# Design review: a minibinder against Actinoplanes nitroreductase

The target is a nitroreductase from Actinoplanes.

Target sequence: MNLVQATTPTVVKLAGRRWSPWAVVHHRGRKTGRDLAVPVVVMATPTEFVINLPWGPTTNWVRNVQAAGACTITWKGADHRATAPRILSEAEARPYYSRLSWTIARRFFPADAWLLLHRTP

Starting binder sequence: SEDEEEEYEELFKAIVRAIEELLRKKGLEVSKEVAEKVKQAAMRIINLIDESGGKLSPKDVKEMAKRVVKMIIEAAQ

Here is the predicted structure of the unmutated complex.
């Protein structure tokens, strides 16, 4: 996550827009208290966000979200409160993907862990 | 099936190639970092296809790719 954890300000400004490839997870540093942002690709249902973790669940932004118990995700042009973070196994994550998206995710975005967050529709 | 999975992988690769070709036409080098951003953007297009229930046409996908290219060029400046 070090290569994308602190993206350029221009990419972060473009993330989260309606047509943007990226959502933005807004998180706060555990030690510094600084407001931070990381661009992510999400799978979404009406009540959930699911984010694959190719660098695992111990990266700083994931630990910050888990410590806070919540974060704001800017996605498709709106801010969403996301709560109750939980790390999912592959089997737990699988149902959130179509056959198409799962095939792509496994081949091109391999991960052993996912982050689940709850959201309101 | 193996045939269906291969078709899905080829769709994804085609989207990636389309975005990269447009970037090269605009004079941008496709570095490792740019290639990763393109890969993530192509996954977003896959997700939009899923959300549509497969109703997005090849023309719609091309328009999405053009929008992605514009965003990447803006981010590179």

However plausible they seem, the structures and binding effects described here are computed, not measured.

## 1. M43F

M43F is predicted to boost binding over the starting design. In helix 2 of the binder, the methionine rests against the target's S101, I104 and F109. Phenylalanine keeps those partners and also reaches the target's V41, M43, Y97 and A105, although binder I46 loses touch with S101. The broad, rigid ring probably fills this largely nonpolar pocket more completely. This mutant becomes the best design so far.

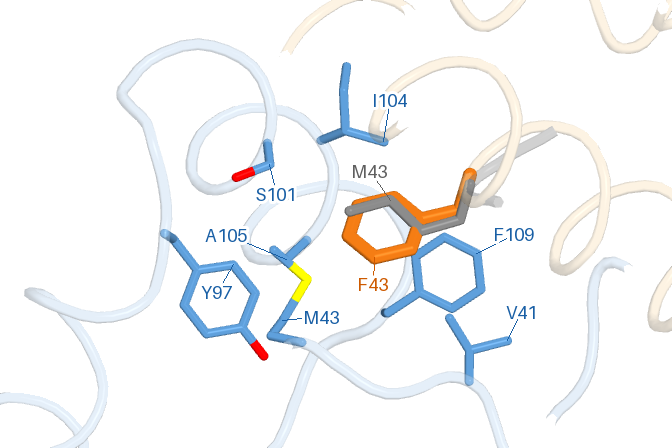
Binder change M43F, with the old side chain in gray, the new one in orange, and target V41, M43, Y97, S101, I104, A105 and F109 in blue. Here and below, any dashes link polar atoms that lie close in one sampled model; the discussion ignores those that don't recur across predictions.

## 2. S31V/N47S

Together, S31V and N47S are predicted to diminish binding. Binder position 31 lies in a loop and makes no lasting target contact as either residue. In helix 2, N47 leans on the target's M43, which the shorter serine does not. The binder also shifts, and its F43 leaves target Y97. Lost reach at position 47 is a reasonable explanation, but the loop change could contribute. Neither is kept.

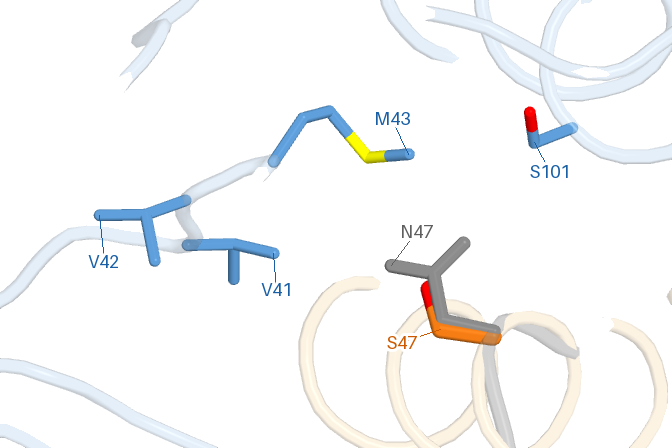
N47S beside target V41, V42, M43 and S101.

## 3. E9V

E9V leaves predicted binding about the same. The glutamate in binder helix 1 lies against the target's R107 and F108, while valine touches only F108. Apparently the negative charge and the contact with R107 are dispensable here. The best design so far retains E9.

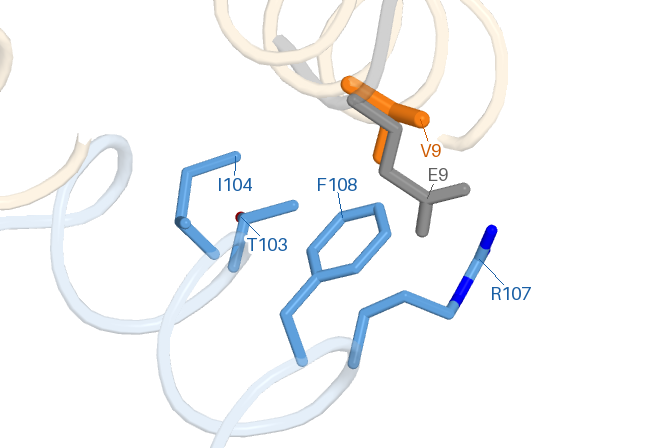
E9V with target T103, I104, R107 and F108.

## 4. V68F/A76F

The V68F/A76F mutant is expected to boost binding. Both changes fall in binder helix 3. V68 only grazes the target's P21, whereas F68 settles against it, and binder M71 gives up its own contact there. A76 brushes target T10, but F76 finds no steady partner in this model. Aromatic rings pair well with proline, which may explain the gain, though neither change is tested alone. Both are carried forward.

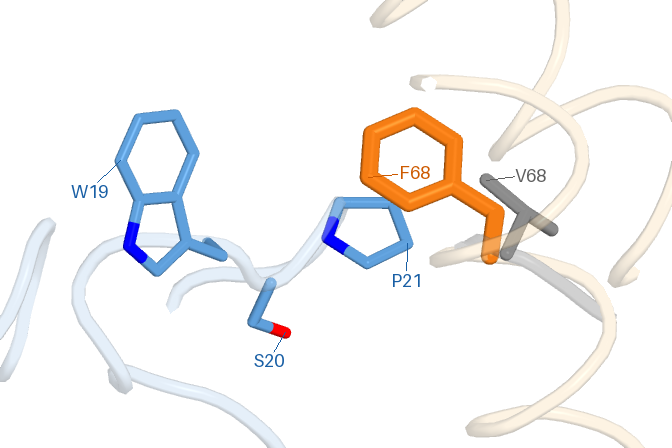
V68F next to target W19, S20 and P21.

## 5. F12W/R44I

F12W/R44I is predicted to diminish binding sharply. In the best design so far, F12 in helix 1 nestles among the target's I104, F108 and F109, and R44 in helix 2 lies on target P21, near the similarly charged K76. The mutant cannot be placed on the target with confidence, so its contacts are unknown. Tryptophan may be too bulky, or isoleucine may replace the long arginine poorly. The pair is dropped.

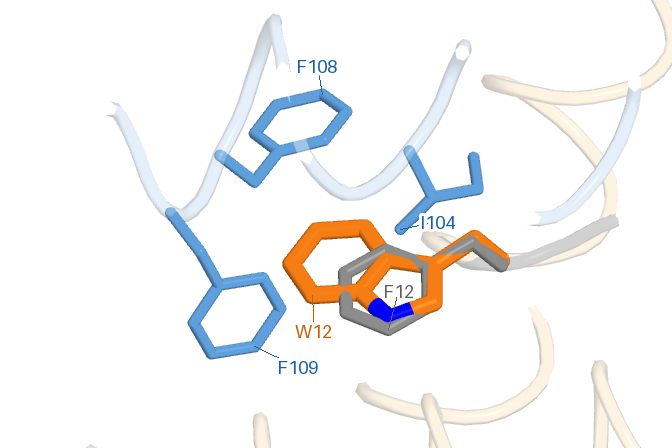
F12W with target I104, F108 and F109.

## 6. K37I

With K37I, predicted binding is greatly diminished. K37 in binder helix 2 lies against the target's W22, a suitable partner for a long side chain with a positive tip. The mutant docks differently, with I37 against target L100 and I104 instead. Losing the lysine may remove a contact that helps orient the binder. K37 stays.

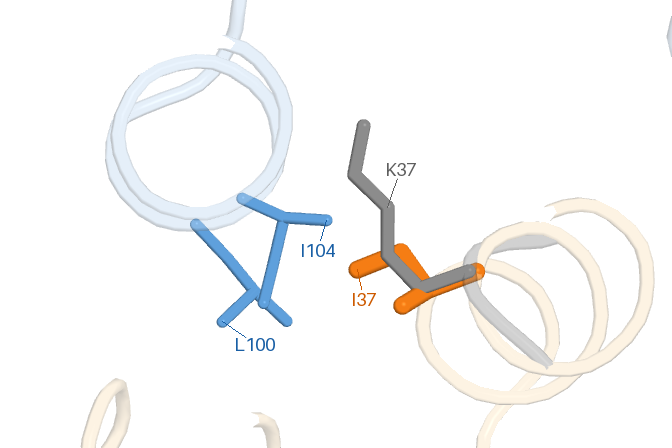
K37I near target L100 and I104, with the old binder overlaid on the new pose.

## 7. E36Q/A41F

Combining E36Q with A41F is predicted to diminish binding severely. Both sit in binder helix 2. Position 36 skims the target's F109 before and after, and position 41 stays on target P21. These contacts do not explain the loss, and neither change is adopted.

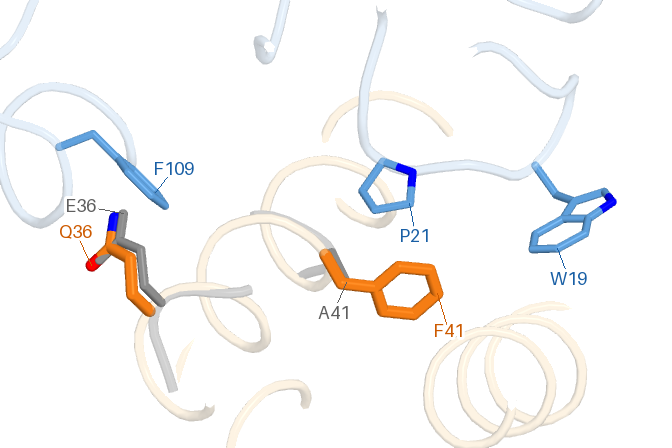
A41F and E36Q with target W19, P21 and F109.

## 8. F68I

F68I greatly diminishes computed binding. The ring in binder helix 3 rests on the target's P21, but isoleucine meets target W19 instead, and the binder shifts. A nonpolar side chain alone seems insufficient: like the original valine, branched isoleucine engages the proline less well than a flat ring does. F68 remains.

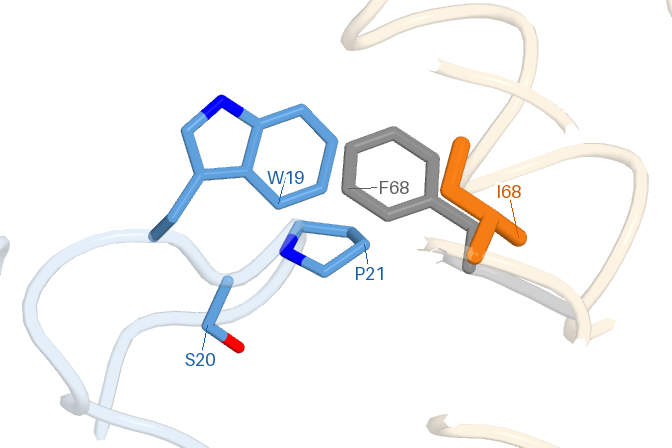
F68I alongside target W19, S20 and P21.

## 9. Y8D/N47Q

A boost in binding is predicted for Y8D/N47Q. Y8 in binder helix 1 lies across the target's R99, L100 and T103. Aspartate still touches L100 and T103 and forms a salt bridge with R99, while binder E4 loses its bridge to that arginine. In helix 2, position 47 trades contact with target M43 for a hydrogen bond to the backbone of target V42, plausibly because glutamine reaches farther. Binder F43 also loses contact with target A105.

Either new polar interaction could account for the gain. Both changes join M43F and V68F/A76F in the best design so far.

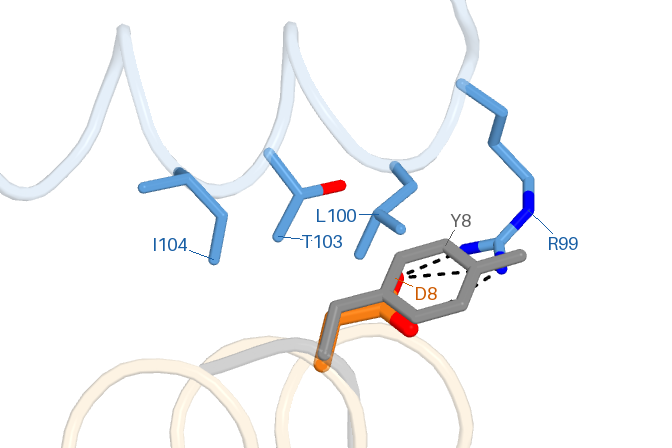
Y8D with target R99, L100, T103 and I104.

## 10. K37I

On this updated background, K37I is again predicted to diminish binding steeply. The binder's lysine now touches target V11 as well as W22, and the isoleucine mutant has no reliable placement. A large loss on both backgrounds suggests that this site needs the length or charge of lysine, which a short, branched hydrocarbon cannot supply. The change is discarded.

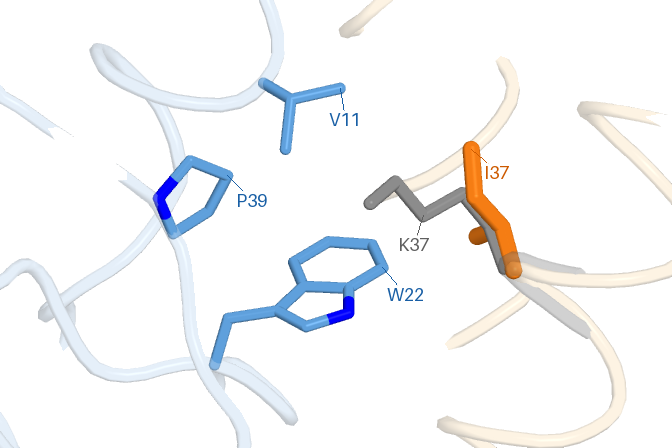
K37I laid onto the earlier design's pose, with target V11, W22 and P39.

## 11. E9V/A41F

E9V/A41F is expected to diminish binding. As before, valine at binder position 9 keeps target F108 and loses R107. F41 extends beyond the alanine's partner, target P21, to L14 and W22.

Other contacts rearrange. Binder R44 and L48 pick up target S20 and W19, respectively, and binder D50 gains a hydrogen bond to target S101. However, binder K39 loses its hydrogen bond to the target's F108 backbone, and binder Q40 and F68 come away from target V41 and P21. Since E9V alone makes little difference in mutant 3, A41F is the likelier cause. Neither is kept.

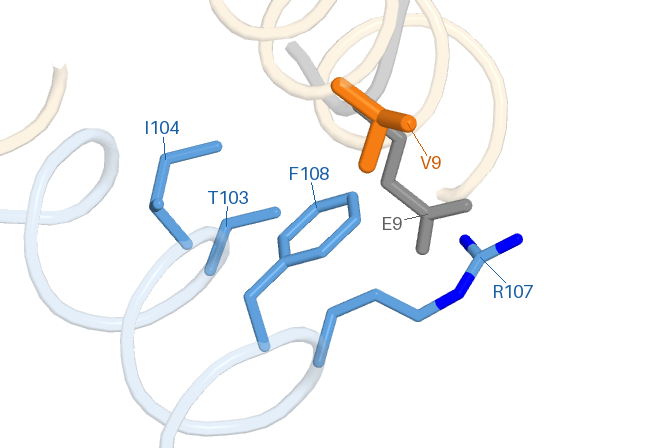
E9V shown against target T103, I104, R107 and F108.

## 12. I46K/F68L

Predicted binding is much diminished by I46K/F68L. I46 in binder helix 2 sits against the target's L100 and S101, while binder F68 covers target P21. No dependable bound arrangement emerges for the mutant. Lysine would bring a charge up to a nonpolar leucine, and F68L removes the ring from the proline, so either change could be responsible. The best design so far stands.

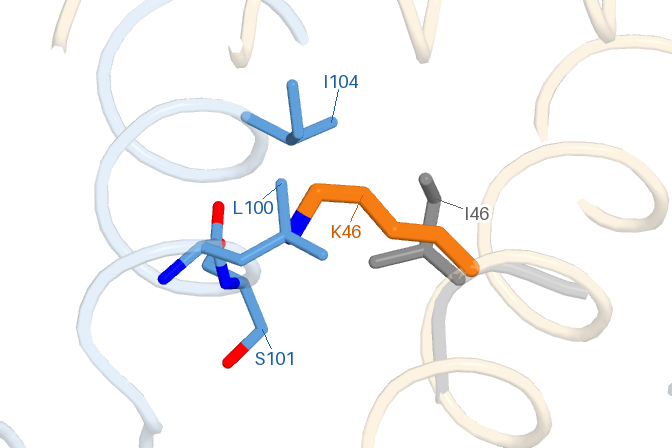
I46K laid onto the earlier design's pose, with target L100, S101 and I104.

## 13. E36Q

E36Q alone is predicted to leave binding essentially unchanged. The binder's glutamate has only a glancing contact with target F109, and glutamine has no consistent one, so this charge seems to matter little. That points toward A41F as the source of the loss in mutant 7, although the background differs. E36 is retained.

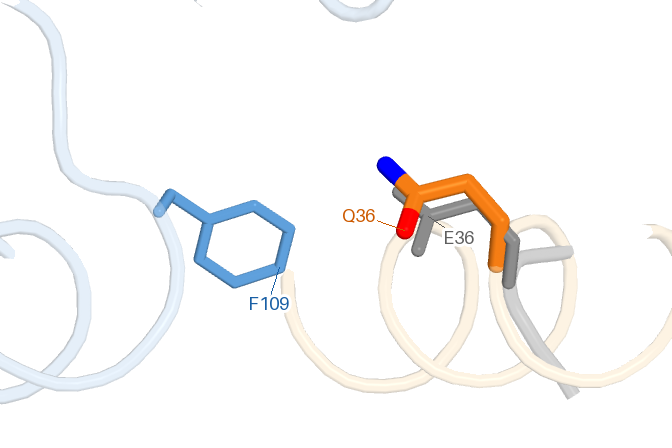
E36Q near target F109.

## 14. E33Q/F43Y

The pair E33Q/F43Y is predicted to diminish binding. E33 in binder helix 2 forms a hydrogen bond with the target's T7, whereas glutamine merely brushes target Q5. Y43 keeps the phenylalanine's contacts with target V41, S101, I104 and F109, and adds A105 and a hydrogen bond to the S101 backbone. Binder I46 meanwhile parts from S101.

The new bond may not repay the cost of burying a hydroxyl, or the lost bond to T7 may matter more. Both changes are left behind.

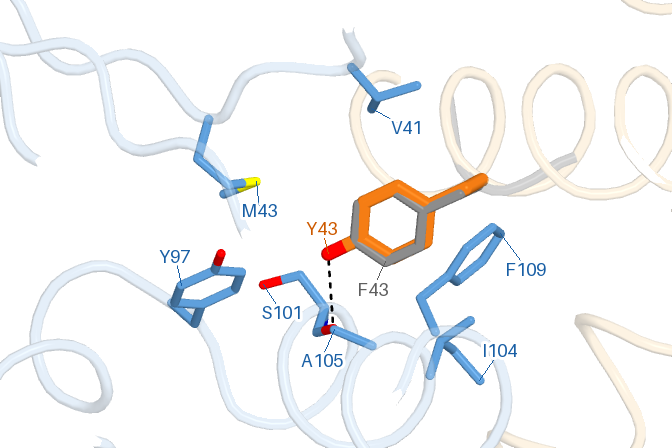
F43Y among target V41, M43, Y97, S101, I104, A105 and F109.

## 15. A41F

By itself, A41F diminishes modelled binding. The ring again adds the target's L14 and W22 to the contact with P21. Binder K37 moves from target W22 to T10, binder K39 loses its bond to the target's F108 backbone, and binder Q40 leaves target V41. New contacts from binder R44 to target S20 and binder D50 to target S101 apparently do not compensate.

Every mutant containing F41 fares worse, suggesting that a large side chain here disturbs the fit of its neighbors. Alanine stays.

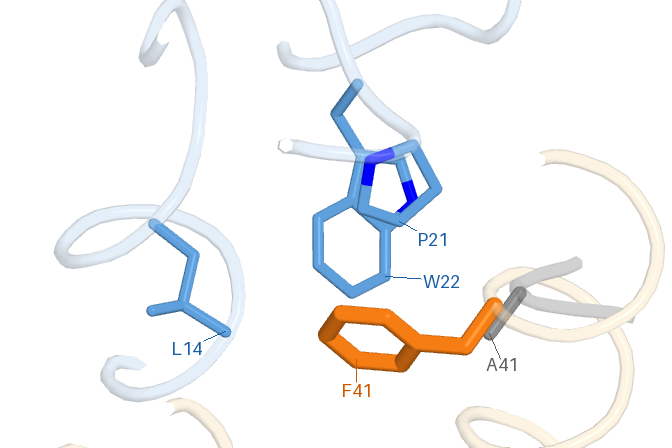
A41F with target L14, P21 and W22.

## 16. F12A

F12A is predicted to diminish binding drastically. Alanine still touches the target's I104 and F108 but cannot reach F109. Nearby in binder helix 1, E9 loses target R107 and F108, and K13 also loses F108. Binder V16 and K39 now lean on F108, and binder E4 regains its salt bridge with target R99. The size of the loss despite these gains suggests that the F12 ring anchors helix 1 on this hydrophobic patch. F12 is kept.

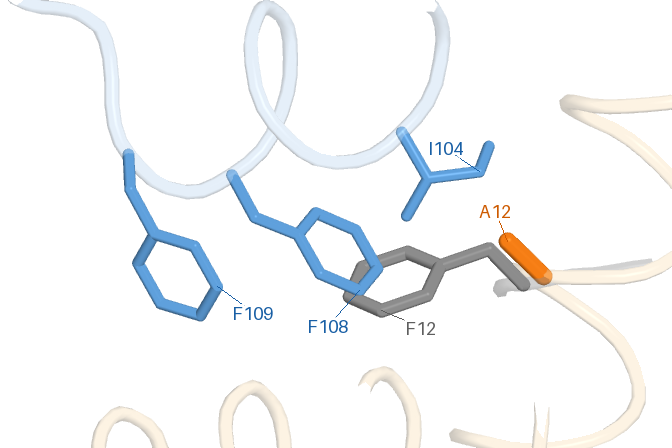
F12A facing target I104, F108 and F109.

## 17. E33A/R44Q

For E33A/R44Q, the prediction is diminished binding. Alanine removes the binder's hydrogen bond to target T7. Q44 stays on target P21 and no longer puts a positive charge near target K76, while binder M71 loses target W19. Any relief from repulsion appears too small to offset the losses. Both mutants that replace E33 lose the T7 bond and fare worse, but each carries a second change, so the bond's value remains an inference. Neither change is taken up.

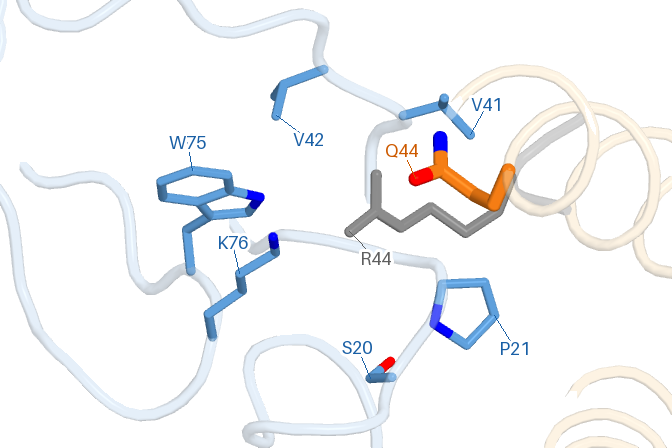
R44Q with target S20, P21, V41, V42, W75 and K76.

## 18. E9I/Q40P

E9I/Q40P is expected to diminish binding. Isoleucine at binder position 9 keeps target F108 and exchanges R107 for T103. Q40 in binder helix 2 hydrogen-bonds to the target's W22 and lies against both W22 and V41. Proline keeps only the nonpolar contact with W22, and binder K39 gains one with target F108. Proline also tends to distort helices, making Q40P the more probable cause, though it is not isolated. The pair is not retained.

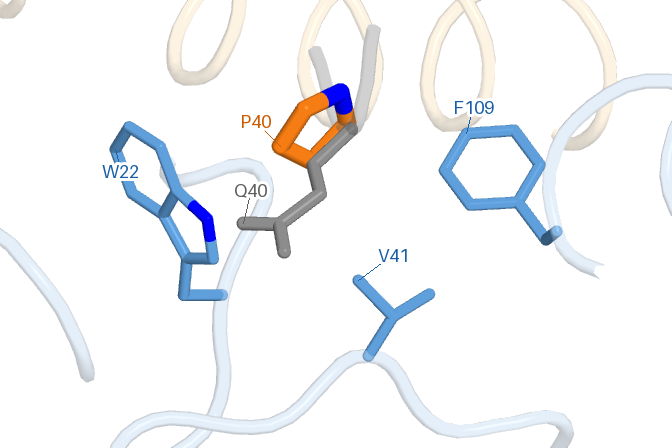
Q40P beside target W22, V41 and F109.

## The resulting design

The overall best is mutant 9, which carries Y8D/M43F/N47Q/V68F/A76F. It is predicted to bind far better than the starting design, and its interface is modelled with confidence.

Final binder sequence: SEDEEEEDEELFKAIVRAIEELLRKKGLEVSKEVAEKVKQAAFRIIQLIDESGGKLSPKDVKEMAKRFVKMIIEAFQ

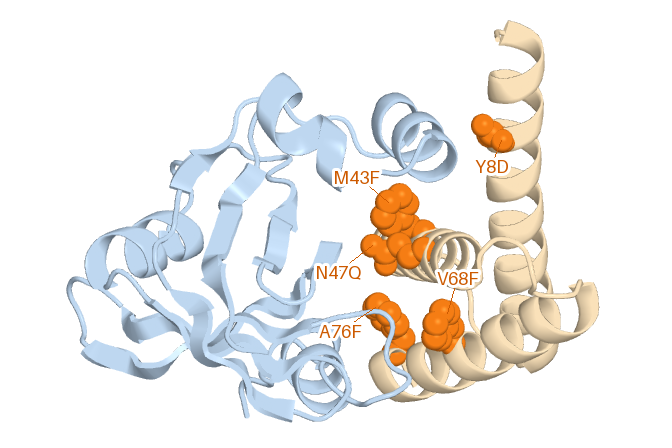
The whole final complex, with the target in pale blue, the binder in pale orange, and the side chains that differ from the start as orange spheres.

## What this target wants from a binder

The predictions favor phenylalanine at binder positions 12, 43 and 68. F12 covers the target's I104, F108 and F109, F43 fills the pocket lined by V41, S101, I104 and F109, and F68 rests on P21. Single changes support each of these, as well as lysine at binder position 37, against target V11 and W22, and a small residue at 41.

Around these anchors, the predictions favor polar side chains: binder D8 paired with target R99, and hydrogen bonds from binder Q47, Q40 and E33 to the target's V42 backbone, W22 and T7, respectively. This evidence comes from paired changes and is less certain, as is the case for a nonpolar residue at binder position 46 and for F76, which touches target T7 in the final model. Binder positions 9 and 36 tolerate losing their charge.

The predictions argue against shrinking F12, placing isoleucine at 37 or 68, and adding a bulky ring at 41. More tentatively, they disfavor tryptophan at 12, proline at 40, tyrosine at 43, lysine at 46, serine at 47, and isoleucine or glutamine at 44. Extra contacts at one position do not ensure better predicted binding, so each change is best judged together with what its neighbors give up.